# Tuning a nanobody against a lipocalin-like protein

The surface this nanobody covers is a patch of largely hydrophobic strands, bordered by loops carrying polar and charged side chains. It belongs to a lipocalin-like domain-containing protein from Alphaproteobacteria.

Target: MLLISAQGHADPGPGGPFHGLSGHWSGAGTITMANGATARIRCKATYAVNATGKSVQQTLRCASDSYRLEINSNVISEGGSLSGSWAEATRGVSGNISGRASGAEIVANVAGGGFTARLDVRIQGERQSVTIRPQGGTDVTAVSIALRKG

Starting nanobody: EVQLVESGGGVVQPGGSLRLSCAASGFTISTYPMYWYRQAAGIERELIAYITSVGRTKYVDSVKGRFTISRDNSENTMYLQMNSLRAEDTGLYYCARPYYESIFNDEPPQDNLHWGQGTLVTVSS

Here is the predicted structure of the unmutated complex.
């Protein structure tokens, strides 16, 4: 008697890895420099997530007296593996994103324009934390951002 | 208001030295990267050196070893010490500051810079 596997297609999930991100987020963060100096920033993020939760378009704007970030990114998830692109408007730099999403955590590497960094995003309900750890090309050693939905 | 005023330009013989100053007002000079550019007649402005907010410096190859960028935070002034000057160093020298600091690389932006008025350096033959 021949056994037939019913695992031809993936199960419909409860939503893709980006499902909980959709909407508008705001909050604050801290930039840490190699000499130990810090700067506070205020941030707003908008996420447009597709119906399956596996594709996201992000706009992130952060500002302080001396810093400004205006980032647009597009990321696709396939089997939890992430790929995408980013562009930052105030410096005209752009590059690629690669990483993984698992549960409420996104861990990625970003690269382009002489910049590389690790990115960790954790989502817990209507709270989100973003940590950026540059790996070279800048005097910034960490950026930590805390966001809330709304 | 952000202002940058260069001074110290002049006429010098080949092999001579000059020290340029960039006096800043409206901001604290150590909170931004600062740039030196030069413009020879008929050529676009070119970046020649910069100093980051934490004090790290970089130079283009044509001036490396001859020019030294520094700053004095108590005077809110950046300097360019130019030694072993050559005829090809003749031009208008500008200091610049970006509108904002970046978390990205150290390179200056293509746009969104505050500029000084420039100071002329002439290396006579």
């Amino acid at each position: 008697m021949l056994l037939i596997s019913a695992q031809g297609h993936a199960d419909p999930g409860p939503g893709g890895p980006f499902h909980g991100l959709s909407g508008h987020w705001s909050g604050a963060g801290t930039i840490t420099m190699a000499n130990g100096a810090t700067a506070r920033i205020r941030c707003k993020a908008t996420y447009a997530v597709n119906a399956t939760g596996k594709s996201v378009q992000q706009t992130l704007r952060c500002a302080s007296d001396s810093y400004r970030l205006e980032i647009n990114s597009n990321v696709i998830s396939e089997g939890g593996s992430l790929s995408g692109s980013w562009a930052e408007a105030t410096r005209g730099v752009s590059g690629n994103i690669s990483g993984r999403a698992s549960g409420a955590e996104i861990v990625a590497n970003v690269a382009g324009g002489g910049f590389t960094a690790r990115l960790d995003v954790r989502i817990q309900g209507e709270r989100q934390s973003v940590t950026i750890r540059p790996q070279g090309g800048t005097d910034v050693t960490a950026v930590s951002i805390a966001l809330r939905k709304g | 208001e952000v202002q940058l005023v260069e001074s110290g330009g002049g006429v010098v013989q080949p092999g001579g030295s000059l020290r340029l100053s960039c006096a800043a007002s409206g901001f604290t000079i150590s909170t931004y990267p600062m740039y030196w550019y030069r413009q020879a007649a008929g050529i676009e402005r070119e970046l020649i050196a910069y100093i980051t907010s934490v004090g790290r410096t970089k130079y283009v190859d044509s001036v490396k070893g001859r020019f030294t960028i520094s700053r004095d935070n108590s005077e809110n002034t950046m300097y360019l010490q130019m030694n072993s000057l050559r005829a090809e160093d003749t031009g208008l020298y500008y200091c610049a500051r970006p509108y904002y600091e970046s978390i990205f690389n150290d390179e200056p932006p293509q746009d969104n810079l505050h500029w000084g008025q420039g100071t002329l350096v002439t290396v006579s033959s």

All structures and outcomes here are computed, not measured. Numbering runs sequentially along each chain, without an antibody scheme. Each trial edits the best design so far, called the reference.

## Pro98Glu/Phe104Thr

Would this variant outcompete the starting design? No, it is predicted to lose badly. In the reference, CDR3's Phe104 nestles among target Leu69, Trp86, Val93 and Phe115, while binder Pro98 only grazes target Arg91. The variant cannot be placed reliably. Threonine probably underfills that hydrophobic site, though losing proline may also reshape the loop.

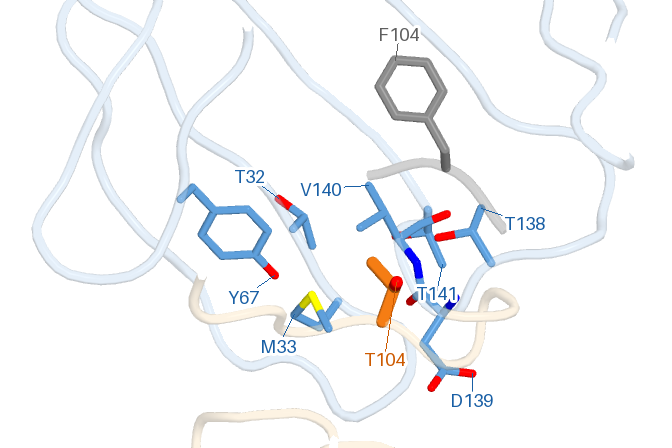
Phe104Thr overlaid on the reference pose near target Tyr67 and Val140, with the old side chain gray, the new orange and the target blue. The close-ups each come from a single predicted structure, whose polar contacts are dashed; the text goes by what most predictions agree on, which may be fewer bonds.

## Ser53Ile/Glu101Leu

How would binding shift with these swaps? It is predicted to strengthen, and the pair becomes the reference. In CDR2, Ile53 rests against target Met33, which serine hardly reached. In CDR3, Leu101 keeps the backbone hydrogen bond to target Ser66 and now lies against that residue as well as neighboring Tyr67. Either swap could help by burying more nonpolar surface.

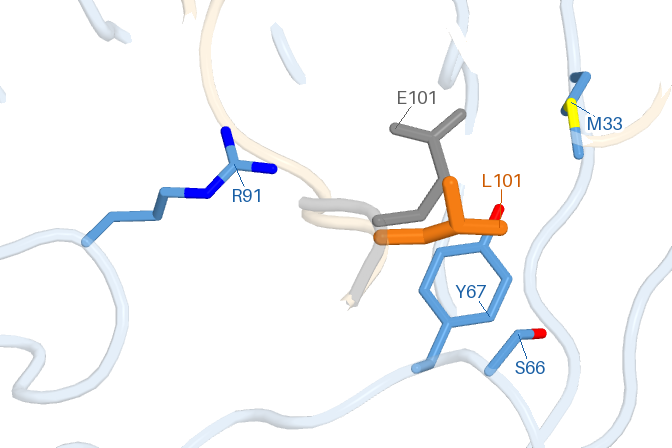
Glu101Leu beside target Ser66 and Tyr67.

## Tyr32Phe/Asp106Ile

What happens to the bound state? Its predicted stability is about the same, so the reference stays. CDR1's position 32 remains peripheral. In CDR3, Ile106 removes a negative charge near target Asp139 and meets target Arg91 and Val93, but CDR2 loses backbone bonds to Asp139. Gains and losses may cancel.

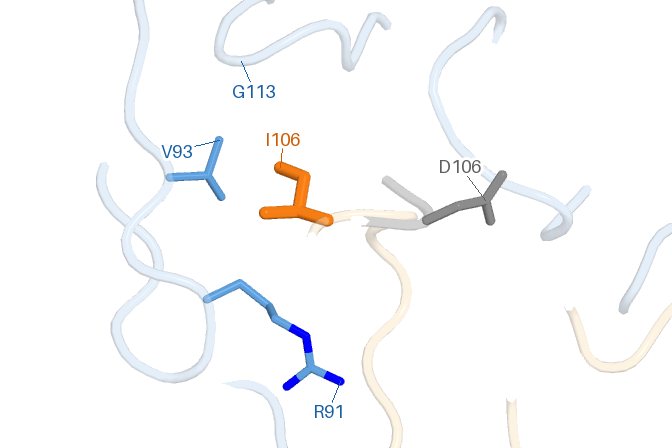
Asp106Ile near target Arg91 and Val93, with the old binder overlaid on the new pose.

## Ile53Phe/Leu101Ala

Is this a tighter or a looser binder? Looser, by prediction. Binder Phe53 reaches beyond target Met33 to Ala37, while Ala101 keeps its backbone bond but loses its snug fit against target Ser66. CDR3 also loses hydrogen bonds elsewhere, which the larger ring apparently cannot offset.

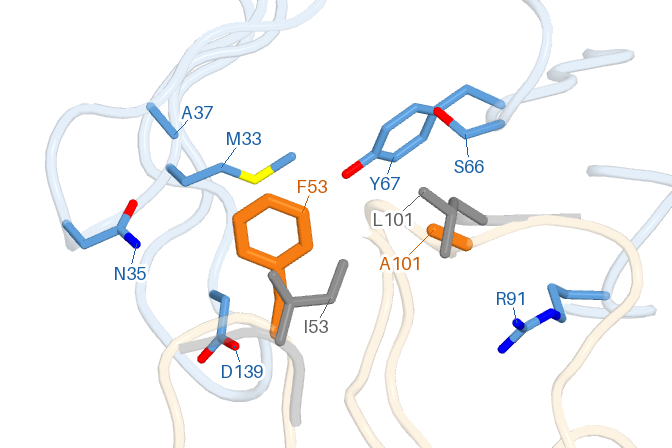
Ile53Phe/Leu101Ala with target Met33, Ala37, Ser66 and Tyr67.

## Tyr32Phe/Ser102Arg

Does this pair help, hurt or do neither? It greatly hurts predicted binding. Binder Ser102 sits against target Arg91, so arginine there brings positive charges together. Binder Phe104 also loses touch with target Trp86 and Glu88. Repulsion is the likelier cause, since Tyr32Phe was tolerated in another pairing.

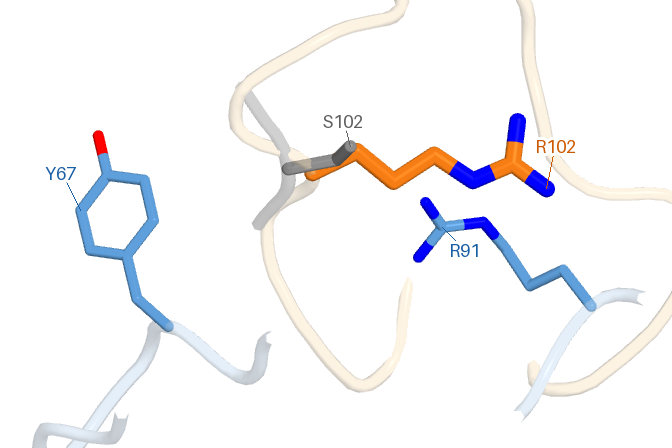
Ser102Arg beside target Tyr67 and Arg91.

## Tyr35Glu/Leu101Ser

Would this variant beat the reference? No, it is expected to fall far behind, and no dependable binding arrangement emerges. Serine offers little to replace leucine against target Ser66 and Tyr67. Binder Tyr35 has no consistent target contact, so any harm there may come through the nanobody's own structure.

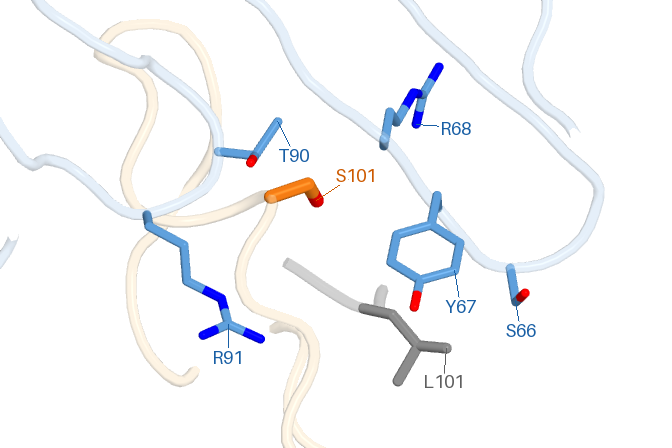
Leu101Ser overlaid on the reference pose near target Ser66 and Tyr67.

## Arg56His/Asn112Gln

How would binding respond here? It is predicted to stay about level, and the reference stands. In CDR2, His56 replaces arginine's salt bridge to target Asp139 with a hydrogen bond, suggesting that a polar partner can suffice. CDR3's position 112 only skims target Thr90 either way.

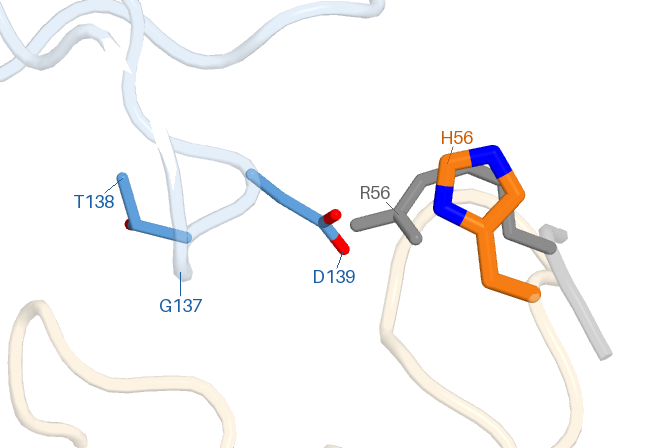
Arg56His beside target Thr138 and Asp139.

## Val54Leu/Asn105Asp

What do these swaps do to the bound state? They stabilize it in the prediction, and both join the reference. CDR2's longer Leu54 adds contact with target Ala34. In CDR3, Asn105 bonded to the backbone of target Gly113 and Gly114, whereas Asp105 bonds to target Thr138 and the backbone of Asp139. Together, these gains seem to outweigh bringing two aspartates close.

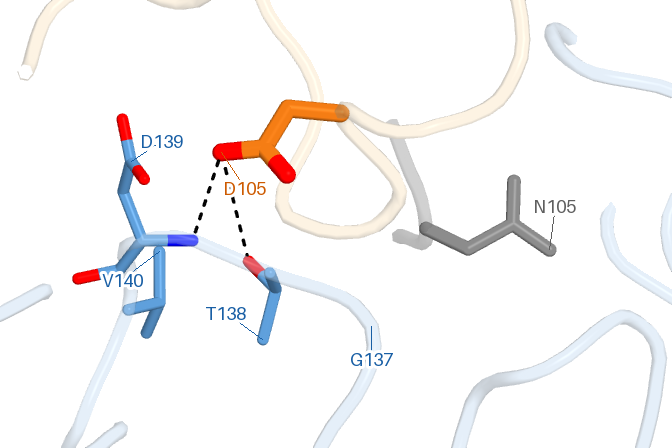
Asn105Asp near target Thr138 and Asp139, with the old binder overlaid on the new pose.

## Leu54Ser/Ile103Leu

Is this variant tighter or looser than the new reference? It is predicted to be looser. Binder Ser54 bonds to target Asp139 but gives up target Ala34 and Asn35. In CDR3, Leu103 trades target Ile31, Leu69 and Val143 for Phe115 and Ile132. Side-chain shape may matter here as well as hydrophobicity, though either swap could be responsible.

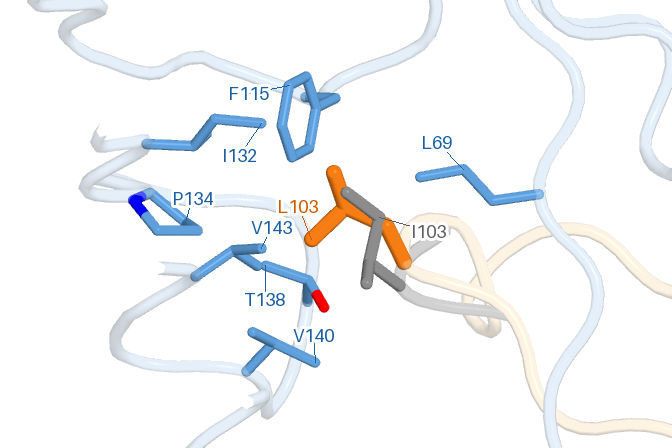
Ile103Leu among target Leu69, Phe115, Ile132 and Val140.

## Ile53Pro/Leu101Gln

Is this pair helpful, harmful or neutral? Very harmful to predicted binding, with the pose left uncertain. Proline may distort CDR2 where Ile53 meets target Met33, and glutamine would bring a polar amide to leucine's place beside target Tyr67.

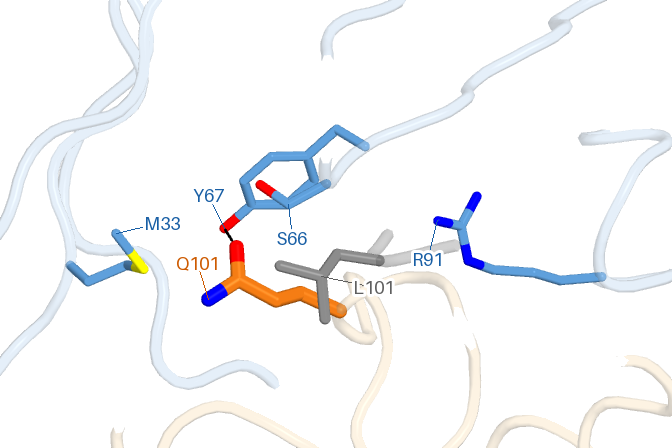
Leu101Gln with target Met33, Ser66 and Tyr67.

## Thr52Asn/Leu101Thr

Would this variant win the target from the reference? No, it is predicted to lose. Binder Asn52 still bonds to target Asp139, and Thr101 keeps leucine's partners, so the swapped residues' contacts don't explain it. The cost may be indirect, as binder Leu54 and Asp105 lose hydrogen bonds to target Asp139 and Thr138, respectively.

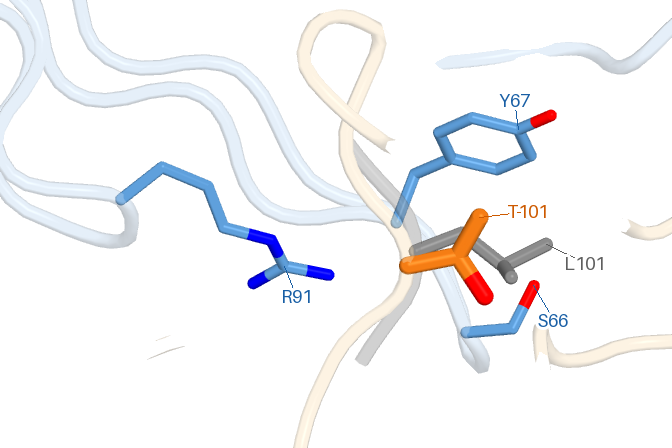
Leu101Thr beside target Ser66 and Tyr67.

## Arg56Tyr/Asp105Asn

Which way would binding move? It is expected to weaken sharply. Binder Tyr56 scarcely reaches target Asp139, offering neither arginine's salt bridge nor histidine's hydrogen bond. Binder Asn105 leaves target Thr138 and Asp139 for Gly113 and Arg91. Both swaps release the same target loop, which may explain the steep drop.

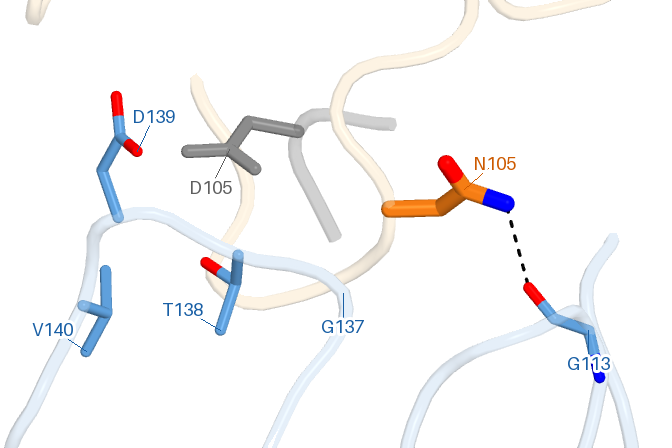
Asp105Asn with target Gly113, Thr138 and Asp139.

## Tyr32Arg/Leu101Pro

How does the bound state fare? It is computed to be far less stable, with no trustworthy placement. Binder Leu101 pairs its backbone with target Ser66 and Arg68, and proline, lacking an amide hydrogen, would probably disrupt that pairing. The new charge at the binder's peripheral position 32 may also contribute.

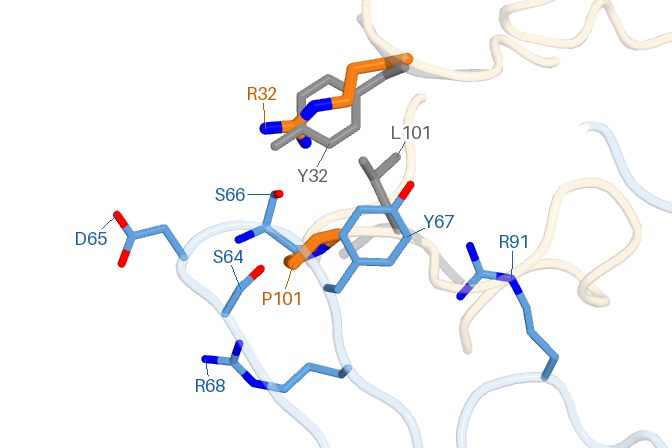
Tyr32Arg/Leu101Pro overlaid on the reference pose near target Ser66, Tyr67 and Arg68.

## Leu54Tyr/Pro108Glu

Does the grip tighten or loosen? It is predicted to loosen greatly, and the binder's position is unresolved. Tyrosine may be too bulky for leucine's spot by target Ala34 and Asn35. Binder Pro108 only brushes target Arg91, but it could help hold CDR3 in shape.

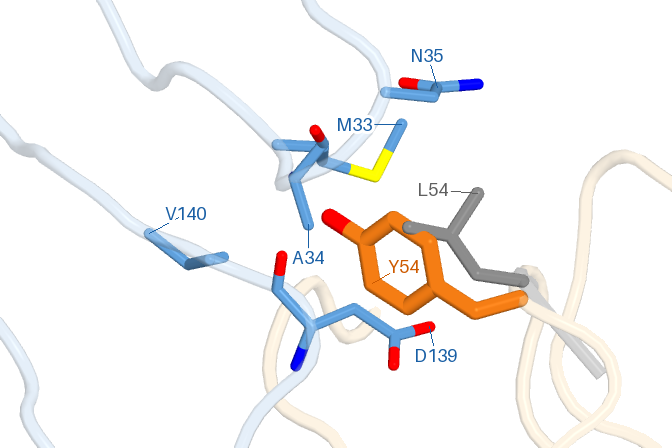
Leu54Tyr overlaid on the reference pose near target Ala34, Asn35 and Asp139.

## Leu54Pro/Arg56Glu

Do these swaps help or hurt? They severely hurt modelled binding, leaving no convincing complex. Glutamate would turn the salt bridge with target Asp139 into a repulsion, while proline could disturb the backbone bond from binder position 54 to that same aspartate.

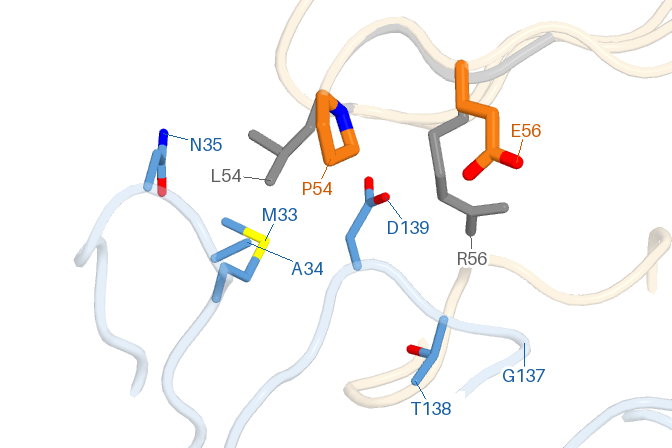
Leu54Pro/Arg56Glu overlaid on the reference pose near target Asn35, Thr138 and Asp139.

## Thr52Lys/Leu101Tyr

Would this variant outcompete the reference? No, it is predicted to lose by a wide margin. Binder Lys52 exchanges threonine's bond to target Asp139 for one to the backbone of target Gly137. Binder Tyr101 keeps its backbone pairing, but nearby Ile103 loses target Ile31 and Val143. The larger side chains may push CDR3 out of its seat.

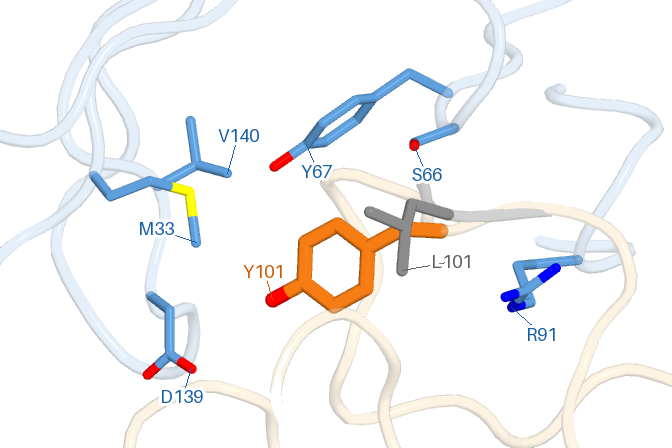
Leu101Tyr with target Ser66, Tyr67 and Val140.

## The resulting design

The best design carries Ser53Ile/Val54Leu/Glu101Leu/Asn105Asp. It is predicted to bind far better than the start, with a confidently modelled interface.

Final nanobody: EVQLVESGGGVVQPGGSLRLSCAASGFTISTYPMYWYRQAAGIERELIAYITILGRTKYVDSVKGRFTISRDNSENTMYLQMNSLRAEDTGLYYCARPYYLSIFDDEPPQDNLHWGQGTLVTVSS

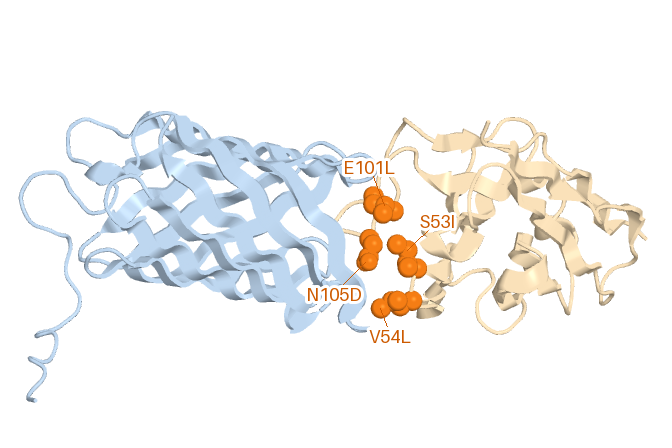
The final complex, with the target pale blue, the binder pale orange and the changed side chains as orange spheres.

## What this target wants

Every trial paired two swaps, so preferences at single positions are inferences.

In CDR3, the predictions favor Ile103 and aromatic Phe104 against the target's hydrophobic strands, Leu101 pairing its backbone with target Ser66 and Arg68, and a small, uncharged residue at 102 beside target Arg91. In CDR2, they favor medium-sized aliphatic side chains at 53 and 54, covering target Met33 to Asn35. Binder Thr52, Arg56 and Asp105 supply polar contacts to the target's Thr138–Asp139 loop, with histidine a plausible alternative at 56.

The predictions argue against proline at binder positions 53, 54 and 101, tyrosine at 54, 56 or 101, and shrinking the side chains at 54, 101 or 104. They also disfavor a positive charge at 102 and a negative one at 56, each of which would face its own kind on the target.